# Substitutions in a nanobody directed at an Amaricoccus PepSY protein

The target was a PepSY domain-containing protein from Amaricoccus.

Target sequence: MRIVPLAFAATLTALPAAAQNLPPANSLPLSEVVAKVEKTQPVRVFTEIEWEDDGYWDFDFINTDNRRARIRIDPFSGEPWSRRR

Starting nanobody, numbered sequentially along the chain: EVQLVESGGGLVQAGGSLRLSCAASGFTVSDNSMTWYRQAPGKEREWVAAILPNGKTSYADSVKGRFTISRDNSKNTVYLQMNSLKPEDTAVYYCNVEVEEYGGLYLDYWGQGTQVTVSS

Here is the predicted structure of the unmutated complex.
């Protein structure tokens, strides 16, 4: 069970109060990023997808072992994000 | 193997105090955000307090001024000091951490919880 602060799910047309905090225009579409995460991680169900101020997608999911997991994703490559990349 | 073991719960009269401990192994407490949650019967699990790697703390409004989260890095242990306890603080208290397994991938770990019961 997830007990985390509620975050807005990113939508194609949604413009939240922090509009200057959007994914860069030249980044991959979210649908493509989701597809890449599903191919590389044992995702049973996504529980939250959030754009973070530090410049990455944050995917919360339940894996196929029924454990909570979270992965940070580079919006340009769709690969795992780290601060030093 | 990551493990979290909570202890220090019990029965206490309203106005009393308890100190909860969360003994951690398999990761370094000071490198991770450590969080306390609680769950009362019939309610959703509720965020209570957090301590970040840089030492900054944050609290739910319902516990501010009464609860203090802290850690002892030499014992790899997180504490929740609970003062001025109220019957509505009655719950199972859980320690939680998200630990990075690979670059960018975090797994969520929970202790089994410790019961706190506050009688009026």
């Amino acid at each position: 069970m997830r007990i985390v602060p509620l975050a807005f799910a990113a939508t194609l047309t949604a413009l939240p109060a922090a509009a200057q905090n959007l994914p860069p225009a030249n980044s991959l579409p979210l649908s493509e990023v989701v597809a890449k995460v599903e191919k590389t991680q044992p995702v049973r169900v996504f529980t939250e997808i959030e754009w973070e101020d530090d410049g990455y997608w944050d995917f919360d999911f339940i894996n196929t072992d029924n454990r909570r997991a979270r992965i940070r994703i580079d919006p340009f490559s769709g690969e795992p994000w780290s601060r030093r990349r | 193997e990551v493990q979290l073991v909570e202890s220090g719960g019990g029965l206490v009269q309203a106005g009393g105090s308890l100190r909860l401990s969360c003994a951690a192994s398999g990761f370094t407490v000071s490198d991770n955000s450590m969080t306390w949650y609680r769950q009362a019967p019939g309610k959703e699990r509720e965020w209570v307090a957090a301590i970040l790697p840089n030492g900054k703390t944050s609290y739910a409004d319902s516990v501010k001024g009464r609860f203090t989260i802290s850690r002892d890095n030499s014992k790899n242990t997180v504490y929740l000091q609970m003062n001025s306890l109220k019957p509505e603080d009655t719950a199972v208290y859980y320690c939680n951490v998200e630990v990075e397994e690979y670059g960018g991938l975090y797994l969520d770990y929970w202790g089994q919880g410790t019961q706190v019961t506050v009688s009026s």

All structures and binding effects were computed, and none was measured.

## Binder position 108 and target R68

The first design changed D to E at position 108, in CDR3, and was expected to bind more strongly than the parent sequence. D108 had rested against target R68, their backbones joined by a hydrogen bond. E108 kept both interactions, adding a salt bridge with R68 and a hydrogen bond involving the backbone at target R67. Its extra methylene probably brought the carboxylate within reach of the arginine. This design became the parent sequence.

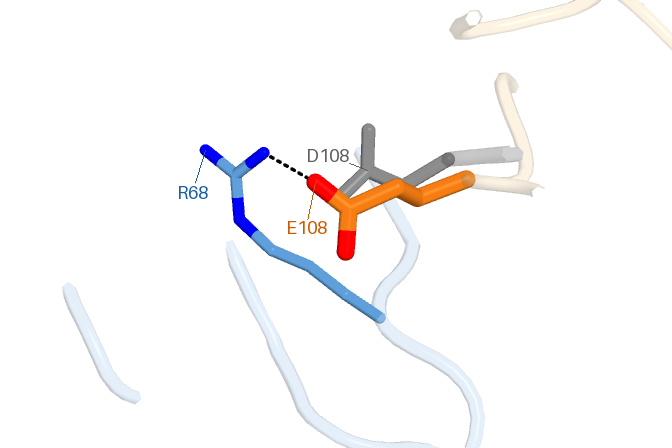
D to E at position 108 beside target R68, with the old side chain in gray, the new one in orange and the target in blue. Each close-up shows one of several predicted models, with close polar atoms joined by dashes; only those that persist from model to model count as bonds in the text.

## CDR3 positions 103 to 106

Given G to P at position 104 and L to M at position 105, predicted binding was diminished. Binder G104 had only grazed the target, whereas proline lay against target I71 and P80. Methionine kept the leucine's contact with target F61 but exchanged I71 for P42 and A69, and binder L107 lost target R67. Proline may have constrained the backbone unfavorably, although the substitutions were not separated.

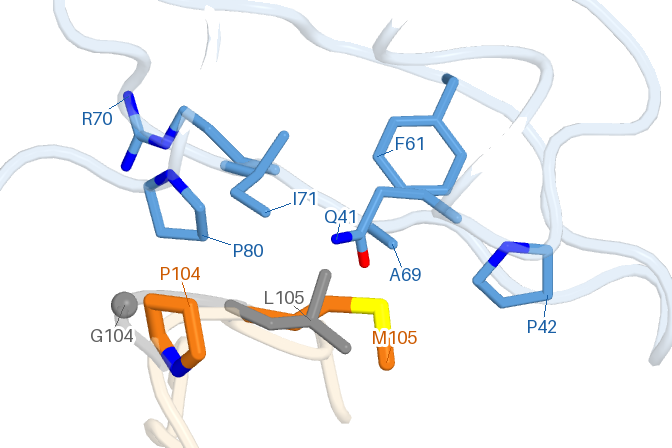
G to P at position 104 and L to M at position 105, with target F61, A69, I71 and P80.

A design combining G to L at position 103 with L to M at position 105 performed about as well as the parent sequence in the predictions. Leucine settled against target P80, which glycine had hardly reached, while methionine retained target I71 and lost F61. The gain and loss may have offset each other. The pair was not kept, but it suggested that methionine could be tolerated.

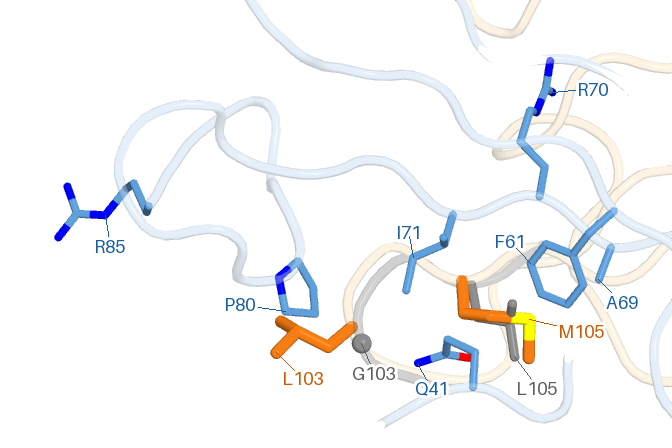
G to L at position 103 and L to M at position 105, with target F61, I71 and P80.

With L to Q at position 105 and Y to I at position 106, variant and parent sequence were predicted to bind about equally. Glutamine lost target I71 but lay against P42 and F61 and hydrogen-bonded to N63. Isoleucine preserved the tyrosine's backbone bond and packing with target R70 and also reached R72. Binder G103 gained a hydrogen bond to target Q41, while binder E108 lost its interactions with target R68. These shifts apparently balanced, and the parent sequence was retained.

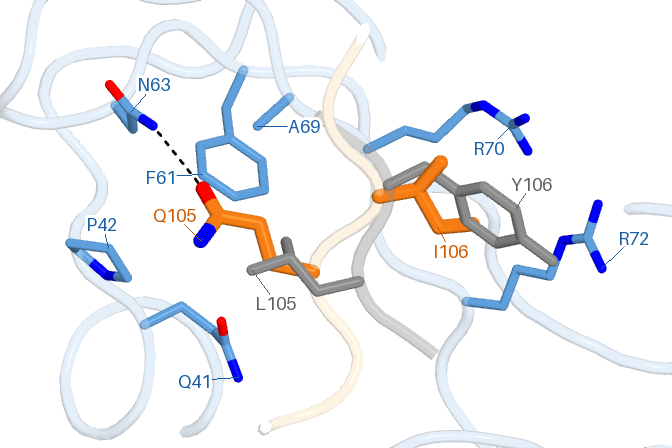
L to Q at position 105 and Y to I at position 106, with target F61, N63, R70 and R72.

Changing L to S at position 105 and Y to H at position 106 was expected to weaken binding greatly. No reliable bound arrangement emerged. The original side chains had covered target F61, I71 and R70, and smaller, more polar replacements plausibly offered too little hydrophobic surface.

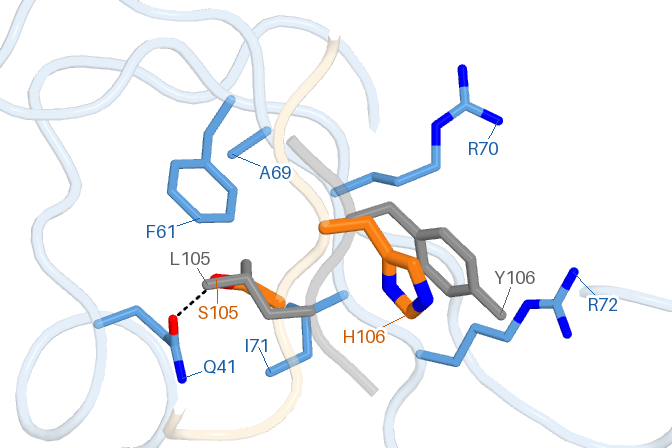
L to S at position 105 and Y to H at position 106, with target F61, R70, I71 and R72.

With L to H at position 105 alone, the modelled complex seemed far more loosely bound. Its geometry was again uncertain. A rigid, polar ring was probably a poor substitute for leucine against the nonpolar F61 and I71 of the target.

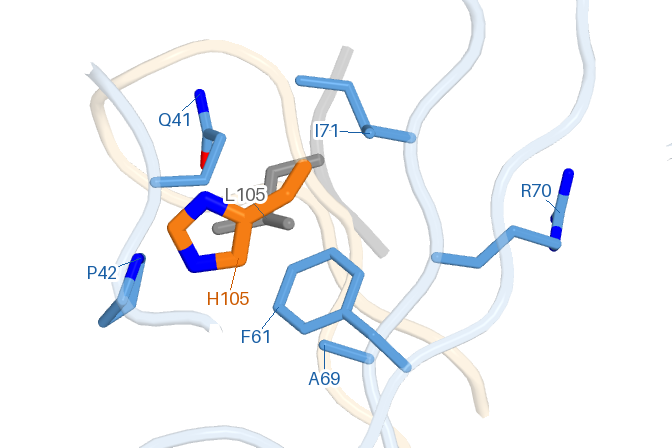
L to H at position 105, with target F61, A69 and I71.

## CDR3 along the target strand from R67 to R72

For Y to I at position 109, the expectation was weaker binding than that of the parent sequence. Tyrosine had lain against target R67, which isoleucine scarcely reached, and binder L105 lost its contact with target F61. An aromatic ring offers arginine a broad, flat face that a short, branched side chain probably could not reproduce.

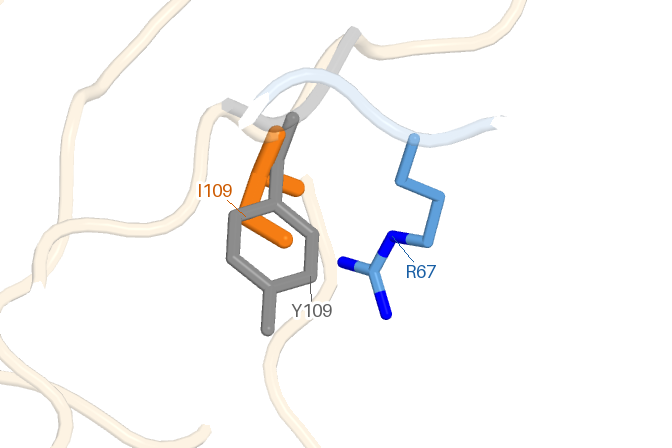
Y to I at position 109, with target R67.

Given L to R at position 105, predicted binding fell sharply. The nanobody could not be placed with confidence. The substitution put a long, charged side chain where leucine had met target F61 and I71, and the arginines of the adjoining target strand may have compounded the mismatch.

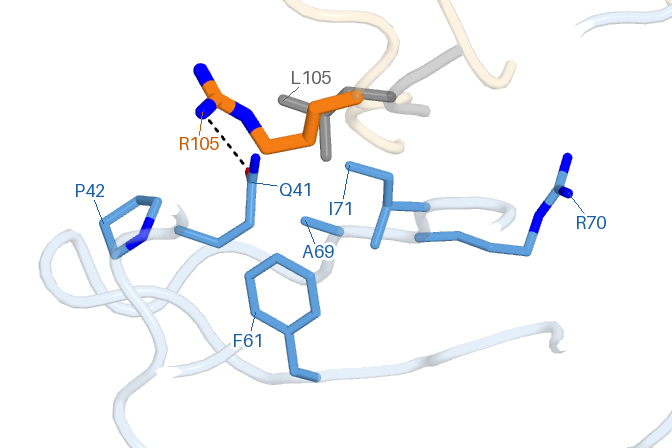
L to R at position 105, with target F61, R70 and I71.

The design carrying Y to F at position 106 and Y to P at position 109 performed far worse than the parent sequence in the predictions. It yielded no dependable complex. Phenylalanine removed only a hydroxyl from the ring beside target R70, whereas proline removed the ring beside target R67 and restricted the backbone. Proline was therefore the likelier cause on chemical grounds.

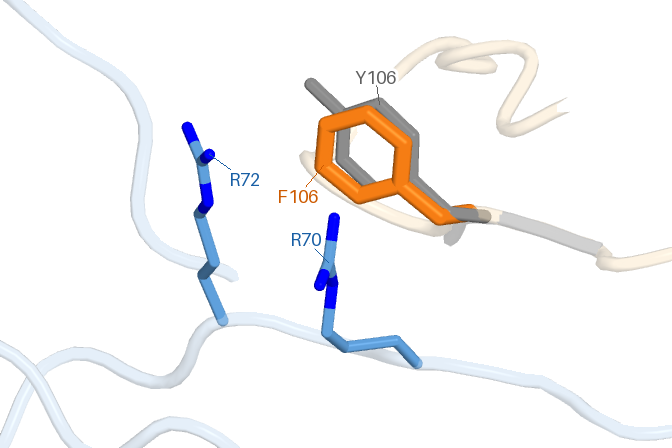
Y to F at position 106, with target R70 and R72.

Compared with the parent sequence, a variant with L to K at position 107 was predicted to bind much more weakly. Leucine had packed against target R67 and A69, but with lysine the binding mode was unresolved. A positive charge so close to R67 was plausibly repelled.

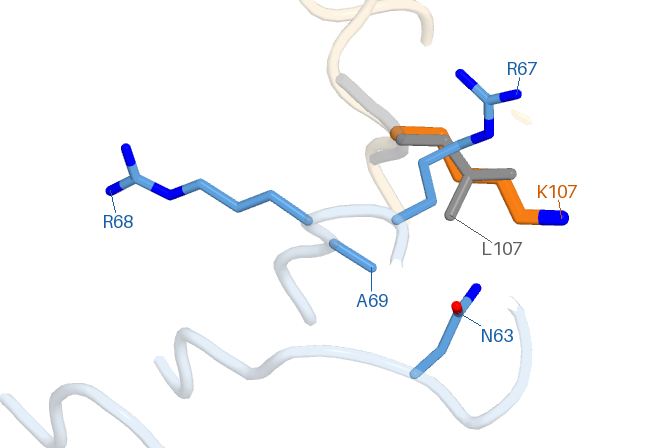
L to K at position 107, with target N63, R67, R68 and A69.

Substituting G to L at position 104 and E to Y at position 108 was expected to give far weaker binding. No credible docked structure was obtained. Tyrosine could not supply the glutamate's salt bridge with target R68, and leucine added bulk where glycine had skimmed target R70, I71 and R72. Either could have been responsible.

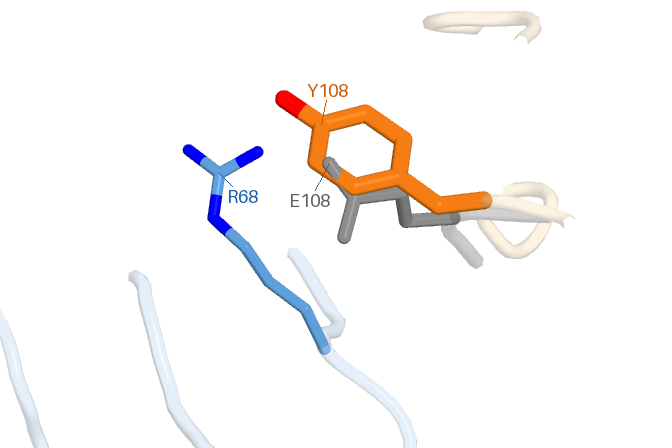
E to Y at position 108 beside target R68, with the variant laid onto the pose of the parent sequence.

With G to P at position 103 and Y to F at position 106, the modelled complex seemed more tightly bound. Proline, like glycine, only brushed target P80. Phenylalanine kept the backbone bond and packing with target R70 and added packing against R72, although binder L105 lost target F61. A stiffer loop or the broader arginine contact may have helped. Both substitutions entered the parent sequence, and the tolerance of phenylalanine cast further suspicion on the earlier proline at position 109.

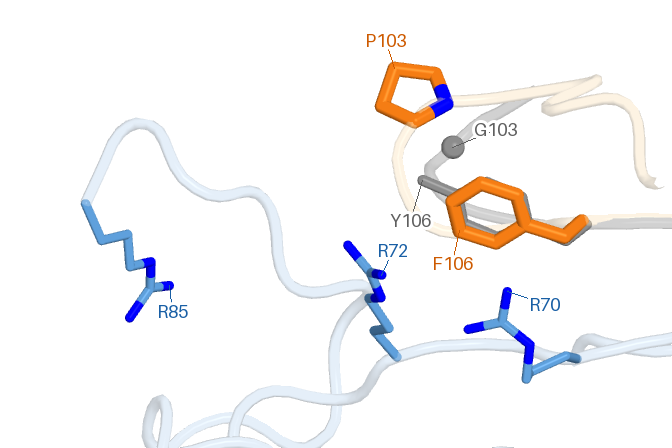
G to P at position 103 and Y to F at position 106, with target R70, R72 and R85.

## CDR1 and the two sides of the CDR3 loop

The next design combined S to T at position 33, in CDR1, with E to M at position 98 and E to V at position 101, both in CDR3. It was expected to bind more strongly than the parent sequence. Position 98 traded a salt bridge with target R70 for packing against target A69, while positions 33 and 101 made no consistent contact before or after. Binder L105 gained target Q41, and binder F106 ceased to pack against target R70. The salt bridge was apparently dispensable in this combination, but no single substitution could be credited. All three were carried forward.

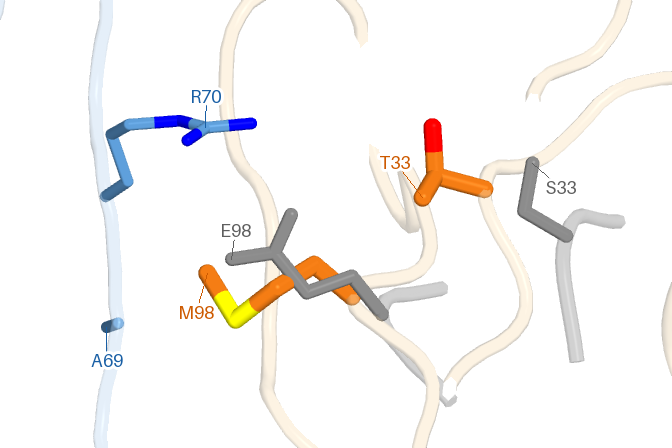
S to T at position 33 and E to M at position 98, with target A69 and R70.

Given F to L at position 106 and Y to N at position 109, predicted binding was reduced. Leucine kept the backbone bond with target R70 but lost the packing against R72. Asparagine hydrogen-bonded to target R67 where tyrosine had packed, and binder L105 lost target Q41. The polar bond apparently did not compensate for the lost packing.

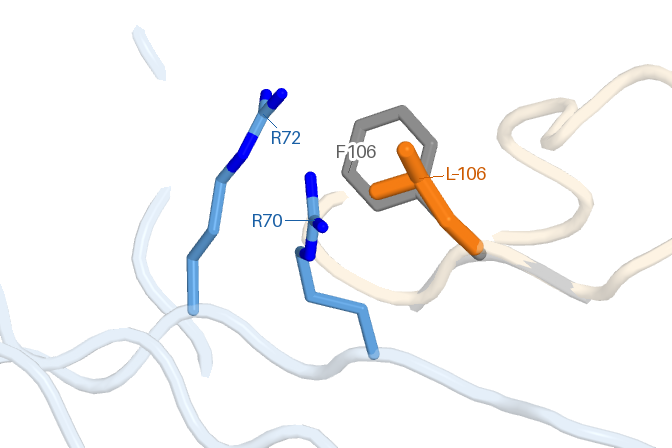
F to L at position 106, with target R70 and R72.

The design with V to P at position 99 and L to I at position 107 outperformed the parent sequence in the predictions. Neither residue at position 99 touched the target consistently, and isoleucine retained target R67 while losing A69. The contacts did not explain the gain, although proline and a β-branched residue might have favored the bound shape of the loop. This design became the parent sequence.

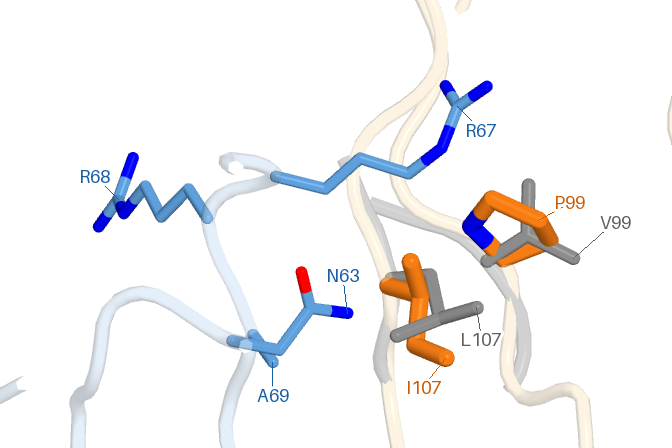
V to P at position 99 and L to I at position 107, with target N63, R67, R68 and A69.

## CDR3 positions 104 to 109

Set against the parent sequence, the variant with L to F at position 105 was predicted to bind more weakly. Phenylalanine kept target I71 but exchanged Q41 for A69. Hydrophobicity alone thus seemed insufficient, and the site may have accommodated a flexible chain more readily than a ring.

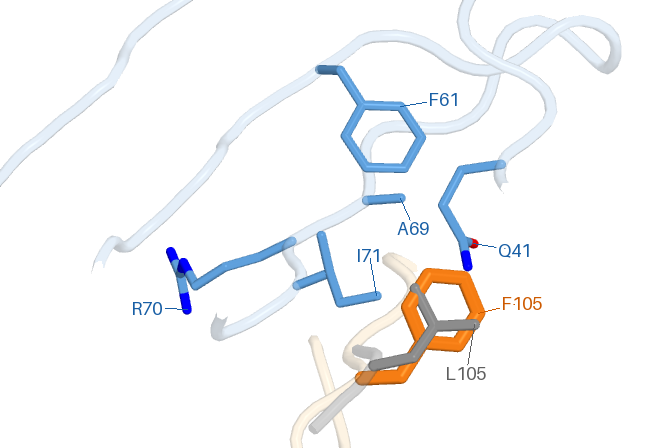
L to F at position 105, with target Q41, A69 and I71.

Changing E to S at position 108 was expected to weaken binding severely. No trustworthy placement was found. In this parent sequence, glutamate packed against target R68 and shared a backbone bond with it, without the earlier salt bridge. Serine could in principle make that bond, so the loss of side-chain reach or negative charge was the likelier explanation.

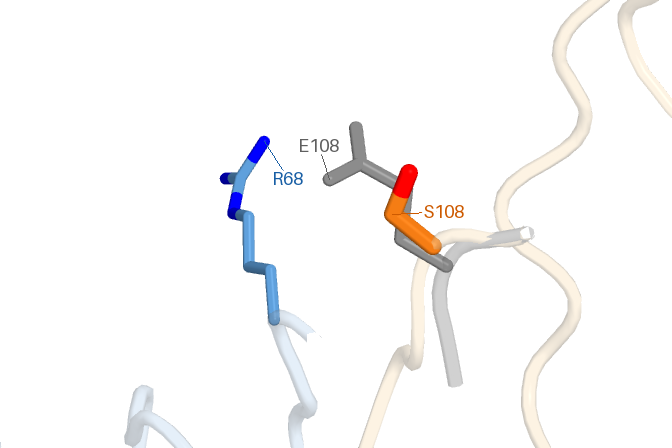
E to S at position 108 beside target R68, with the variant laid onto the pose of the parent sequence.

With I to L at position 107 and E to N at position 108, the modelled complex seemed more loosely bound. Leucine regained target A69 alongside R67. Asparagine preserved the backbone bond and packing with target R68 and added a hydrogen bond at R67, while binder L105 lost target Q41. The contacts gave no clear reason for the decline, which could have reflected the missing charge or the return to leucine.

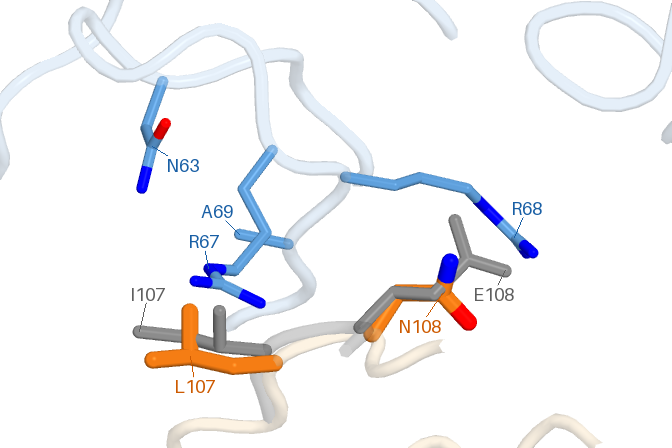
I to L at position 107 and E to N at position 108, with target N63, R67, R68 and A69.

For G to L at position 104 together with Y to V at position 109, the expectation was far weaker binding. Leucine kept the glycine's backbone bond with target R72 and added packing against P80 and W81. Valine, however, hardly met target R67, and binder L105 lost target Q41. The added packing did not make up for the lost tyrosine, or leucine itself strained the loop.

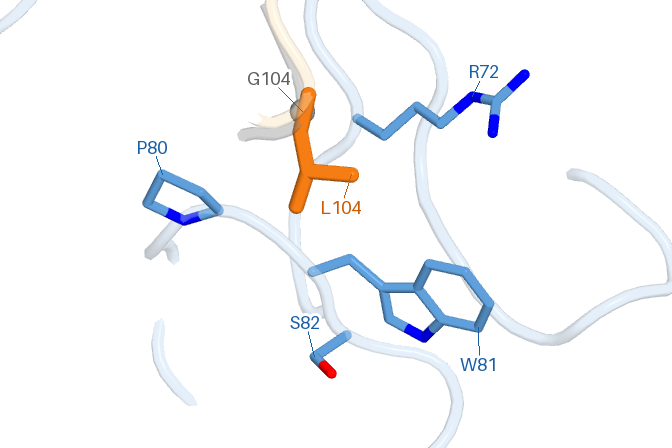
G to L at position 104, with target R72, P80, W81 and S82.

## What the target asks of a binder

The best design was the one that introduced V to P at position 99 and L to I at position 107. It also carried T33, M98, V101, P103, F106 and E108. Its modelled interface was confident, and it was predicted to bind far better than the starting nanobody.

Final sequence: EVQLVESGGGLVQAGGSLRLSCAASGFTVSDNTMTWYRQAPGKEREWVAAILPNGKTSYADSVKGRFTISRDNSKNTVYLQMNSLKPEDTAVYYCNVMPEVYPGLFIEYWGQGTQVTVSS

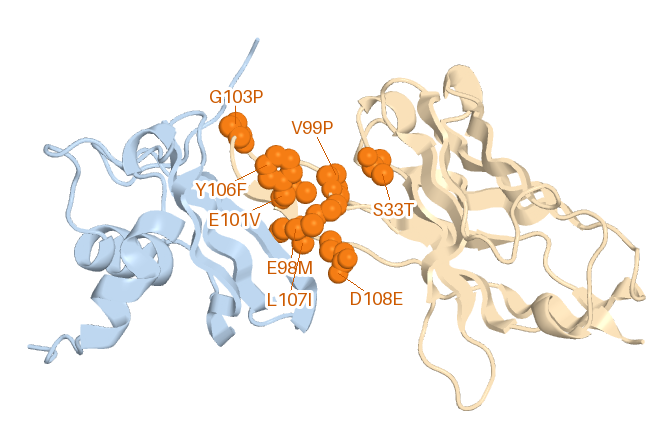
The final complex, with the target in pale blue, the binder in pale orange and side chains that differ from the start as orange spheres.

The predictions favored a CDR3 laid along the target's arginine-rich strand, with binder G104, F106 and E108 making backbone hydrogen bonds to target R72, R70 and R68, respectively. Side chains then covered the strand. Position 106 suited phenylalanine against R70 and R72, position 107 an aliphatic residue against R67, and position 109 tyrosine against the same arginine. Position 108 was best served by glutamate beside R68, while methionine at position 98 lay against A69 and R70 in the final complex.

At position 105, facing target Q41 and I71, the predictions favored a medium-sized, uncharged, flexible side chain. Leucine was retained, and methionine and glutamine were tolerated in some combinations. Prolines at positions 99 and 103 each accompanied a predicted gain, though neither was tested alone.

The predictions argued against positive charge at positions 105 and 107, rings at position 105, and serine at position 108. Every design that replaced binder G104 or Y109 also fared worse, although G104 was only ever changed alongside another residue.